# Side-chain changes in a minibinder against a Leptospiraceae transcriptional repressor

The target, a Leptospiraceae transcriptional repressor or possibly one domain of it: MKTLTKHRELILKNLQERRDHPTAKMVFDATKDSVKKISFATVYNSLEYLVGSGLVKKLNIDSESARYDAILEAHSHLICSDCGKILDIPALKLEGNGDFSEYNFQAQEISINIVGKCLDHSTNLDRTSLARFEEEQVLS

The starting minibinder, 77 residues long: GPPRRRREEVTVTFRAPSLRDALREEYREAARILAARRSPNSVMRARINLFLRPRDDGGFNVKLTVRADIIDVPPRQ

The two are predicted to dock like this:
Amino acid sequence: MKTLTKHRELILKNLQERRDHPTAKMVFDATKDSVKKISFATVYNSLEYLVGSGLVKKLNIDSESARYDAILEAHSHLICSDCGKILDIPALKLEGNGDFSEYNFQAQEISINIVGKCLDHSTNLDRTSLARFEEEQVLS
Amino acid sequence: GPPRRRREEVTVTFRAPSLRDALREEYREAARILAARRSPNSVMRARINLFLRPRDDGGFNVKLTVRADIIDVPPRQ
């Protein structure tokens, strides 16, 4: 049973109330308006604590900064390579339902991300692209 | 002695002709990576991250990362 510090509770609540998949800097900018003299290091360490505790997911994109997501239900992402915008989509599924038990393996997380360009960047990262991916999976 | 822990990270890139093929090959590649790291009396916990980049020909460039924490578990009694 883990008791969160006041800073960690505030940061978790901020993540739970948004859907923009923020970087640590975006969380810091939002938090410093509410908490006097909070440092970036404190925010970053709190985010990493929340990830290690299983309360937040960390999205490791090929960009400079990780993104954070308080939605714990399985889902997948469309990621714009030009602006970094991330859209939630229904979970894409691995063959075999992601069961690796014959290898003495316990999956903690399976993350599937599709990188493209959003509508602002001449792209198929929109809802039409999502419908095409779902149709190709033949999974309904 | 106490359980021993080691961390492994492997990244593989490949091409797939369709989304379905990308997801199937990803499973096979992840299984191959994990099988190569398995040892007796160990437990592996890992995060699997898959990035799919569409190509103009309708296929995908795929980047698969497996981050495994491997814990050697002492034999039971």

The site centres on a target strand running from Phe105 to Val115. The binder's second strand pairs with it through backbone hydrogen bonds from residues 44, 46, 48, 50 and 52. Alongside, the binder's first helix covers a hydrophobic patch formed by target Leu94, Phe100, Tyr103, Phe105 and Ile112.

Every structure and binding outcome here comes from computation, with no experimental measurement behind it. Each mutant is built on and compared with the reference, meaning the best design so far.

## 1. Position 19

Changing leucine 19 to tyrosine leaves predicted binding unchanged, so the starting design remains the reference. Leucine at this helix position rests against target Phe133. The larger ring keeps that contact and also reaches target Leu92 and Glu136, but the added surface brings no evident benefit.

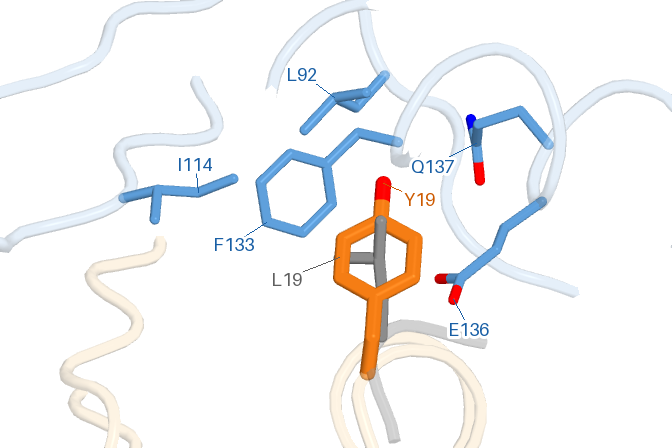
Leucine 19 (gray) to tyrosine (orange), with target Leu92, Phe133 and Glu136 in blue. These views use one predicted model apiece and draw its polar contacts as dashes; the text counts only contacts that most of the models share.

## 2. Position 50

Leucine 50 to isoleucine ranks higher and becomes the reference. Both residues pair with the backbone of target Ser111 and Asn113 and touch Ile112, but isoleucine also meets target Leu94. That hydrophobic contact, together with the preference of β-branched residues for strands, probably explains the gain.

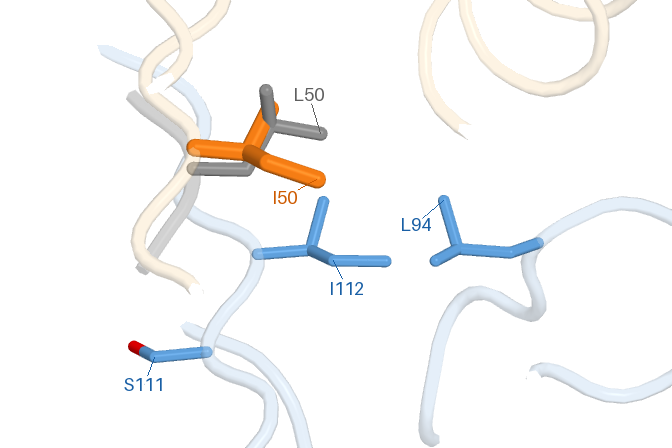
Leucine 50 to isoleucine, beside target Leu94, Ser111 and Ile112.

## 3. Positions 42, 43, 47 and 52

This mutant combines serine 42 to asparagine, valine 43 to alanine, arginine 47 to serine and leucine 52 to alanine, and computed binding goes down. The first three strand positions only graze the target, before and after. Ala52 keeps its backbone pairing but loses the leucine's contact with target Ile114, as does binder Pro54. Lost packing is a plausible cause, though no change is isolated.

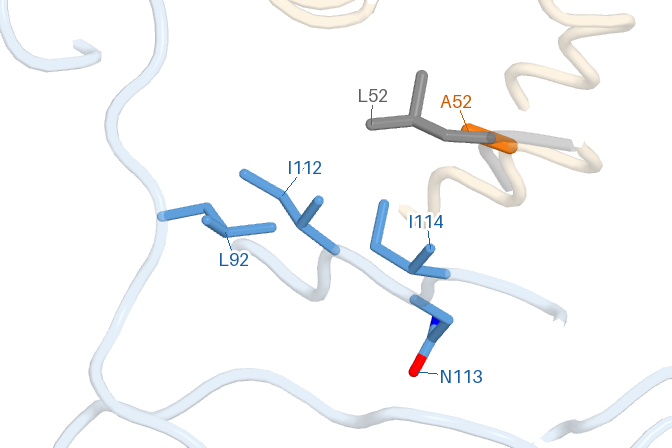
Leucine 52 to alanine, near target Ile112, Asn113 and Ile114.

## 4. Positions 34, 38, 42 and 51

With leucine 34 to histidine, arginine 38 to lysine, serine 42 to methionine and phenylalanine 51 to tyrosine, the design ranks far lower. In the helix, the more polar His34 retains target Phe105 but gives up Phe100 and Tyr103. Loop residue 38 releases target Glu102 and Tyr103, and Met42 finds no stable partner. Tyr51 trades packing against target Ile61 for a hydrogen bond to the Asn60 backbone. Uncovering the aromatic patch may be costly, but the four effects cannot be separated.

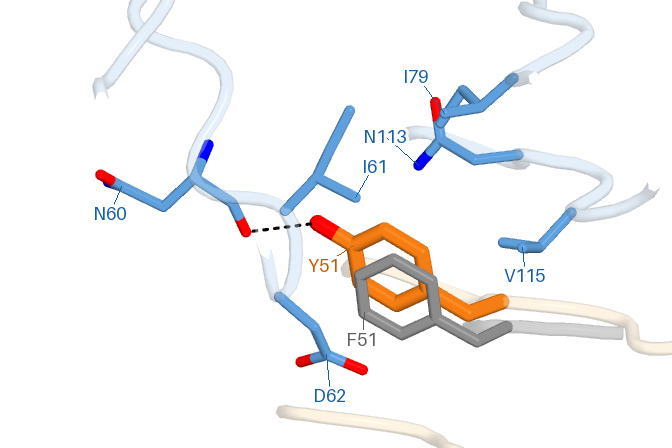
Phenylalanine 51 to tyrosine, among target Asn60, Ile61, Ile79 and Val115.

## 5. Position 49

Asparagine 49 to leucine ranks about level with the reference and is not kept. The asparagine brushes target Ser111, whereas leucine leans on Asn60. This strand position seems to tolerate either a polar or a nonpolar side chain.

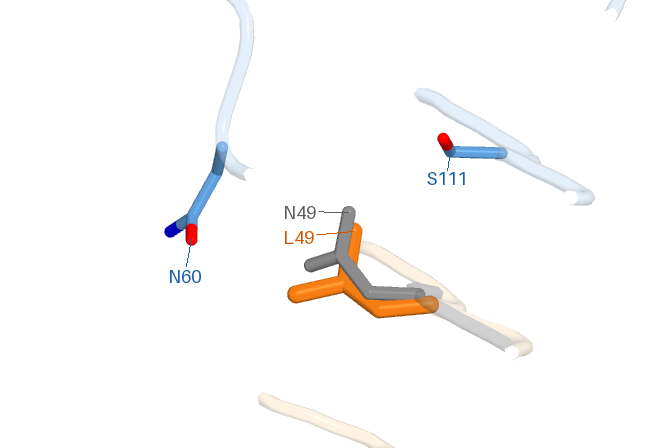
Asparagine 49 to leucine, with target Asn60 and Ser111.

## 6. Position 35

Alanine 35 to leucine is predicted to impair binding. Either residue touches target Tyr103, but further along the helix binder Glu26 leaves target Leu94, and binder Tyr27 loses target Glu95 and Asp99. A new backbone bond from binder Leu23 to target Glu95 apparently does not compensate. The extra bulk may alter how the helix sits.

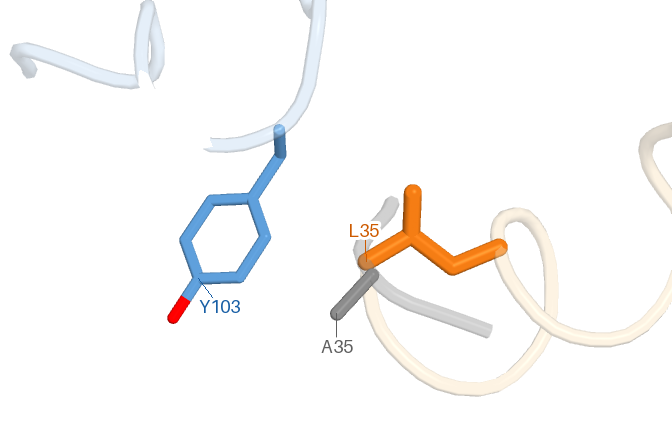
Alanine 35 to leucine, next to target Tyr103.

## 7. Position 31

Computed binding holds steady for alanine 31 to leucine, and alanine stays. Leucine extends the contact from target Tyr103 to Phe100 and Phe105. Elsewhere the helix gains hydrogen bonds to target Glu95 while shedding contacts with Leu94, Asp99 and Phe100, so gains and losses may cancel.

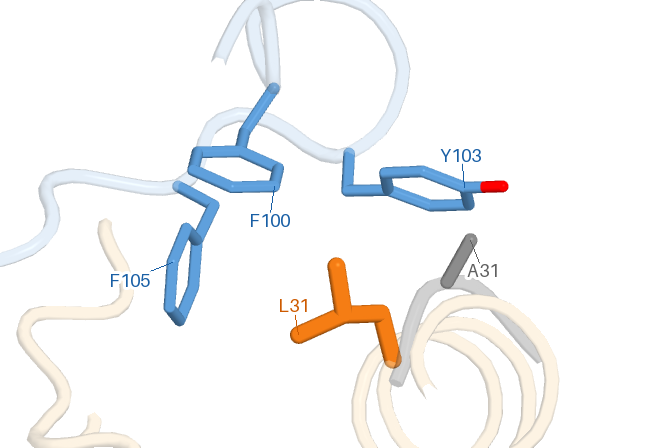
Alanine 31 to leucine, facing target Phe100, Tyr103 and Phe105.

## 8. Position 43

Valine 43 to asparagine makes little difference to predicted binding, and the reference stands. Both side chains sit near the start of the strand and scarcely reach target Asn104, which fits a peripheral role. Binder Leu19 loses target Phe133 at no apparent cost.

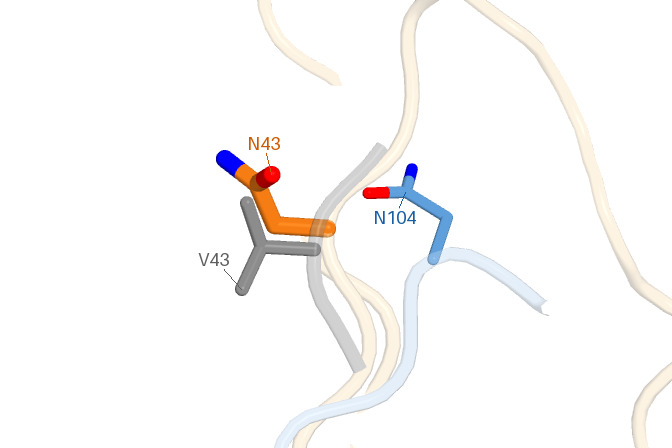
Valine 43 to asparagine, near target Asn104.

## 9. Position 50

Changing isoleucine 50 to methionine reduces predicted binding. Methionine preserves the local hydrogen bonds and the contact with target Ile112, but misses Leu94. Along the strand, binder Ala46 loses its bond to target Gln106, and binder Pro54 leaves target Ile114. A flexible, unbranched chain may support this pairing less well than isoleucine.

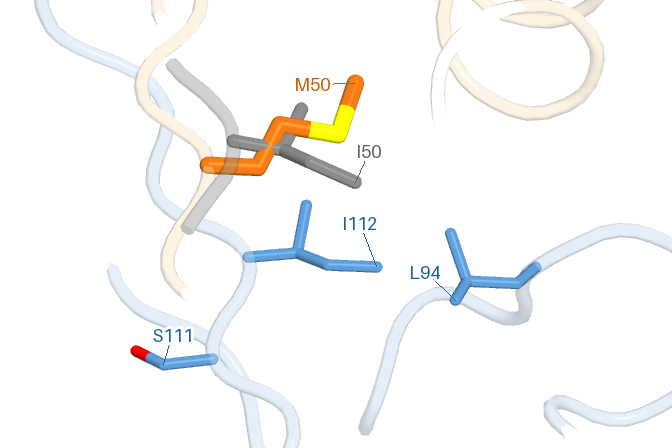
Isoleucine 50 to methionine, beside target Leu94, Ser111 and Ile112.

## 10. Positions 19, 43, 52 and 54

Together, leucine 19 to valine, valine 43 to phenylalanine, leucine 52 to tyrosine and proline 54 to valine rank lower. The strand gains contacts: Phe43 with target Gln106, Tyr52 with target Ile112, and Val54 with the backbone of target Val115. However, the binder shifts, the shorter Val19 loses target Phe133 and Glu136, and helix contacts with target Leu94, Glu95 and Ile112 disappear. The helix losses may outweigh the strand gains, whichever change drives them.

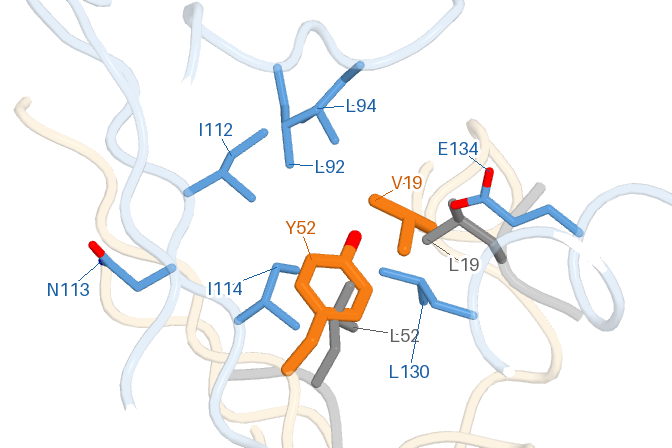
Leucine 52 to tyrosine and leucine 19 to valine, with target Leu94, Ile112 and Ile114.

## 11. Positions 27, 31, 50 and 63

Here the changes are tyrosine 27 to valine, alanine 31 to tyrosine, isoleucine 50 to tyrosine and lysine 63 to asparagine, and predicted binding is reduced. Val27 keeps target Phe100 but loses Glu95 and the hydrogen bond to Asp99. On the third strand, neutral Asn63 cannot replace the salt bridge to target Asp62. Tyr31 reaches more of the aromatic patch and Tyr50 keeps the isoleucine's partners, so suspicion falls on 27 and 63, without proof.

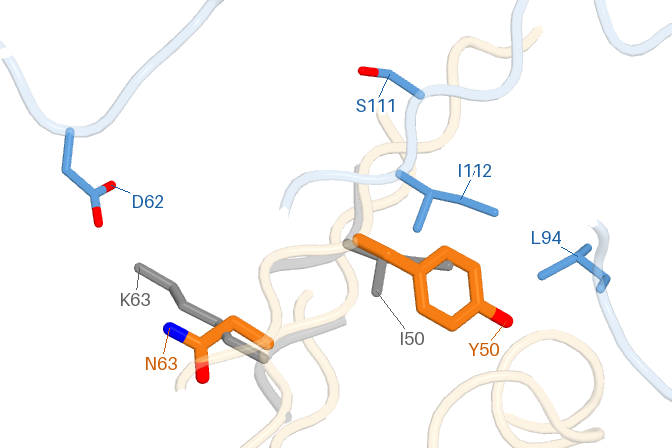
Isoleucine 50 to tyrosine and lysine 63 to asparagine, with target Asp62, Leu94 and Ile112.

## 12. Positions 35, 48, 52 and 53

Alanine 35 to serine, isoleucine 48 to valine, leucine 52 to phenylalanine and arginine 53 to methionine send computed binding sharply down. Val48, one carbon smaller, stays paired but loses target Phe100, Phe105 and Ile110. Phe52 moves from target Ile114 to Ile112, and Met53 forfeits a salt bridge to target Asp62. Ser35 exchanges packing against target Tyr103 for a bond to its backbone. An underfilled hydrophobic core is one reasonable reading of the combined result.

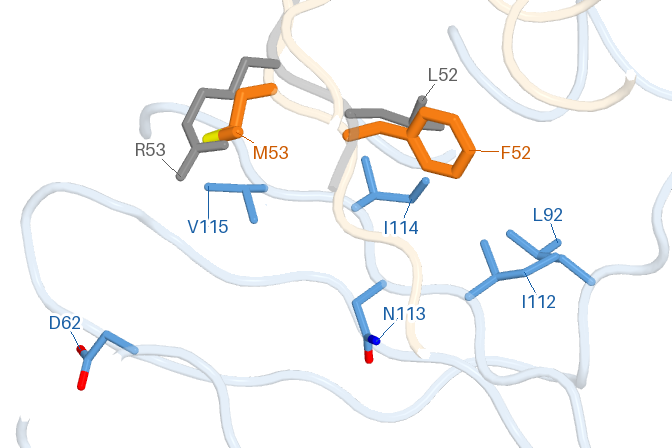
Leucine 52 to phenylalanine and arginine 53 to methionine, with target Asp62, Ile112, Ile114 and Val115.

## 13. Position 44

Methionine 44 to glycine is predicted to improve binding and is carried forward. Glycine gives up side-chain contact with target Phe105 while keeping the backbone bonds to Asn104 and Gln106. Binder Val43 now meets target Phe105, and binder Ser39 and Asn49 gain hydrogen bonds to target Asn104 and Asn60, respectively. Glycine is usually unfavorable in strands, but here it may let the adjoining loop settle closer.

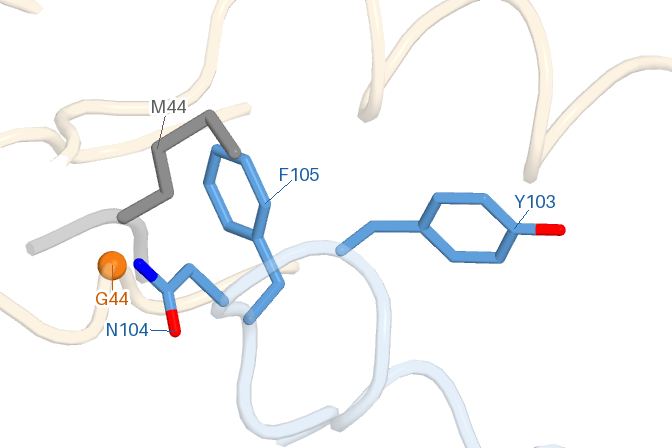
Methionine 44 to glycine, by target Tyr103, Asn104 and Phe105.

## 14. Position 23

The leucine 23 to histidine mutant ranks lower. In the reference, this helix residue only skims target Lys93, Leu94, Glu95 and Ile112, while histidine settles against Leu94. The local contacts alone do not explain the drop. A polar ring may be costly in this hydrophobic spot, and binder Val43 and Asn49 also lose target Phe105 and Asn60.

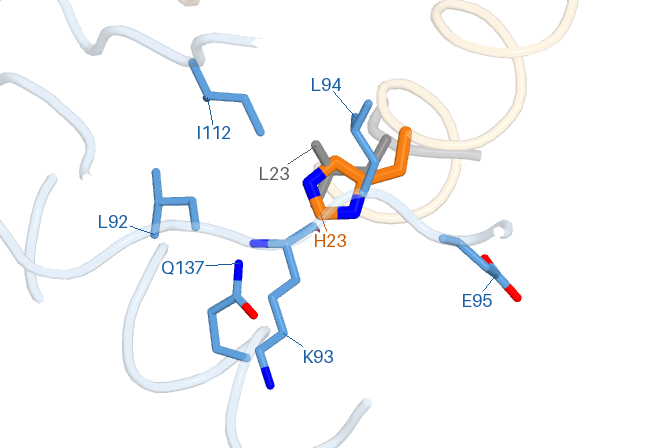
Leucine 23 to histidine, near target Lys93, Leu94, Glu95 and Ile112.

## 15. Positions 38, 49, 53 and 54

With arginine 38 to serine, asparagine 49 to threonine, arginine 53 to tyrosine and proline 54 to valine, computed binding goes up, making this the reference. Ser38 loses target Phe105 but adds a hydrogen bond to the Tyr103 backbone. Thr49 drops the asparagine's hydrogen bonds, and Tyr53 stays against target Val115.

Val54 supplies the amide hydrogen that proline lacks, bonding to target Val115, and its side chain moves from target Ile114 to Thr128 and Phe133. Longer strand pairing is an attractive explanation, but the same change appears in lower-ranking mutant 10, so credit belongs to the set.

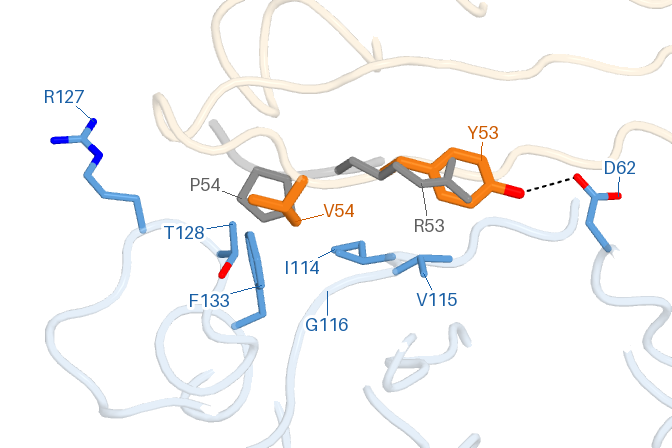
Proline 54 to valine and arginine 53 to tyrosine, with target Val115, Thr128 and Phe133.

## 16. Position 45

Arginine 45 to leucine leaves predicted binding about the same, so arginine is retained. The side chain simply switches from target Gln108 to Gln106, suggesting that charge matters little at this strand position.

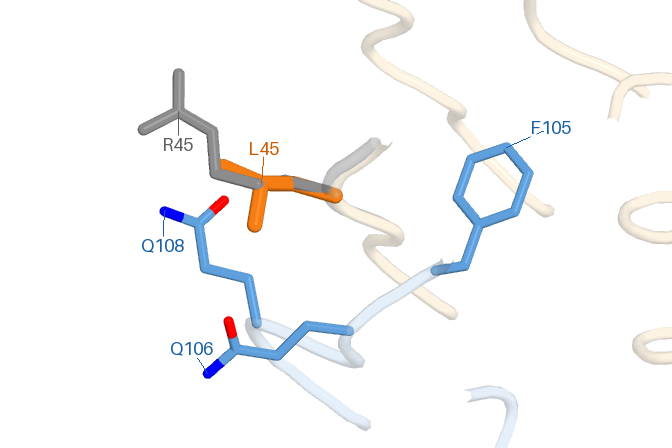
Arginine 45 to leucine, opposite target Gln106 and Gln108.

## The best design and what the target favors

Mutant 15 is the overall best, ranking far above the start with a confidently predicted interface. It carries Ser38, Gly44, Thr49, Ile50, Tyr53 and Val54.

Its sequence: GPPRRRREEVTVTFRAPSLRDALREEYREAARILAARSSPNSVGRARITIFLYVRDDGGFNVKLTVRADIIDVPPRQ

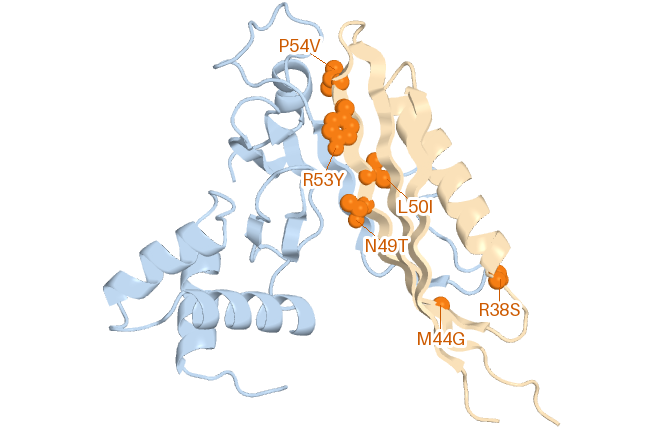
The final complex, with the target pale blue, the binder pale orange and side chains that differ from the start as orange spheres.

The predictions favor a binder strand paired from residue 44 to 54 along target Asn104 to Val115, backed by well-fitted hydrophobic side chains. Single changes support isoleucine at 50, over leucine or methionine, and glycine over methionine at 44. Combined changes point more tentatively to binder Ile48, Phe51, Leu52 and Val54, and to Lys63 opposite target Asp62.

On the helix, the models favor Leu23 and a small Ala35, and probably Tyr27 and Leu34 over the target's aromatic patch. Binder positions 19, 31, 43, 45 and 49 tolerate the single changes tried. The predictions argue against histidine in the hydrophobic face, extra bulk at 35 and, less certainly, shorter side chains at 48 or 52. Added contacts seem to offer little when they come at the expense of the helix's fit.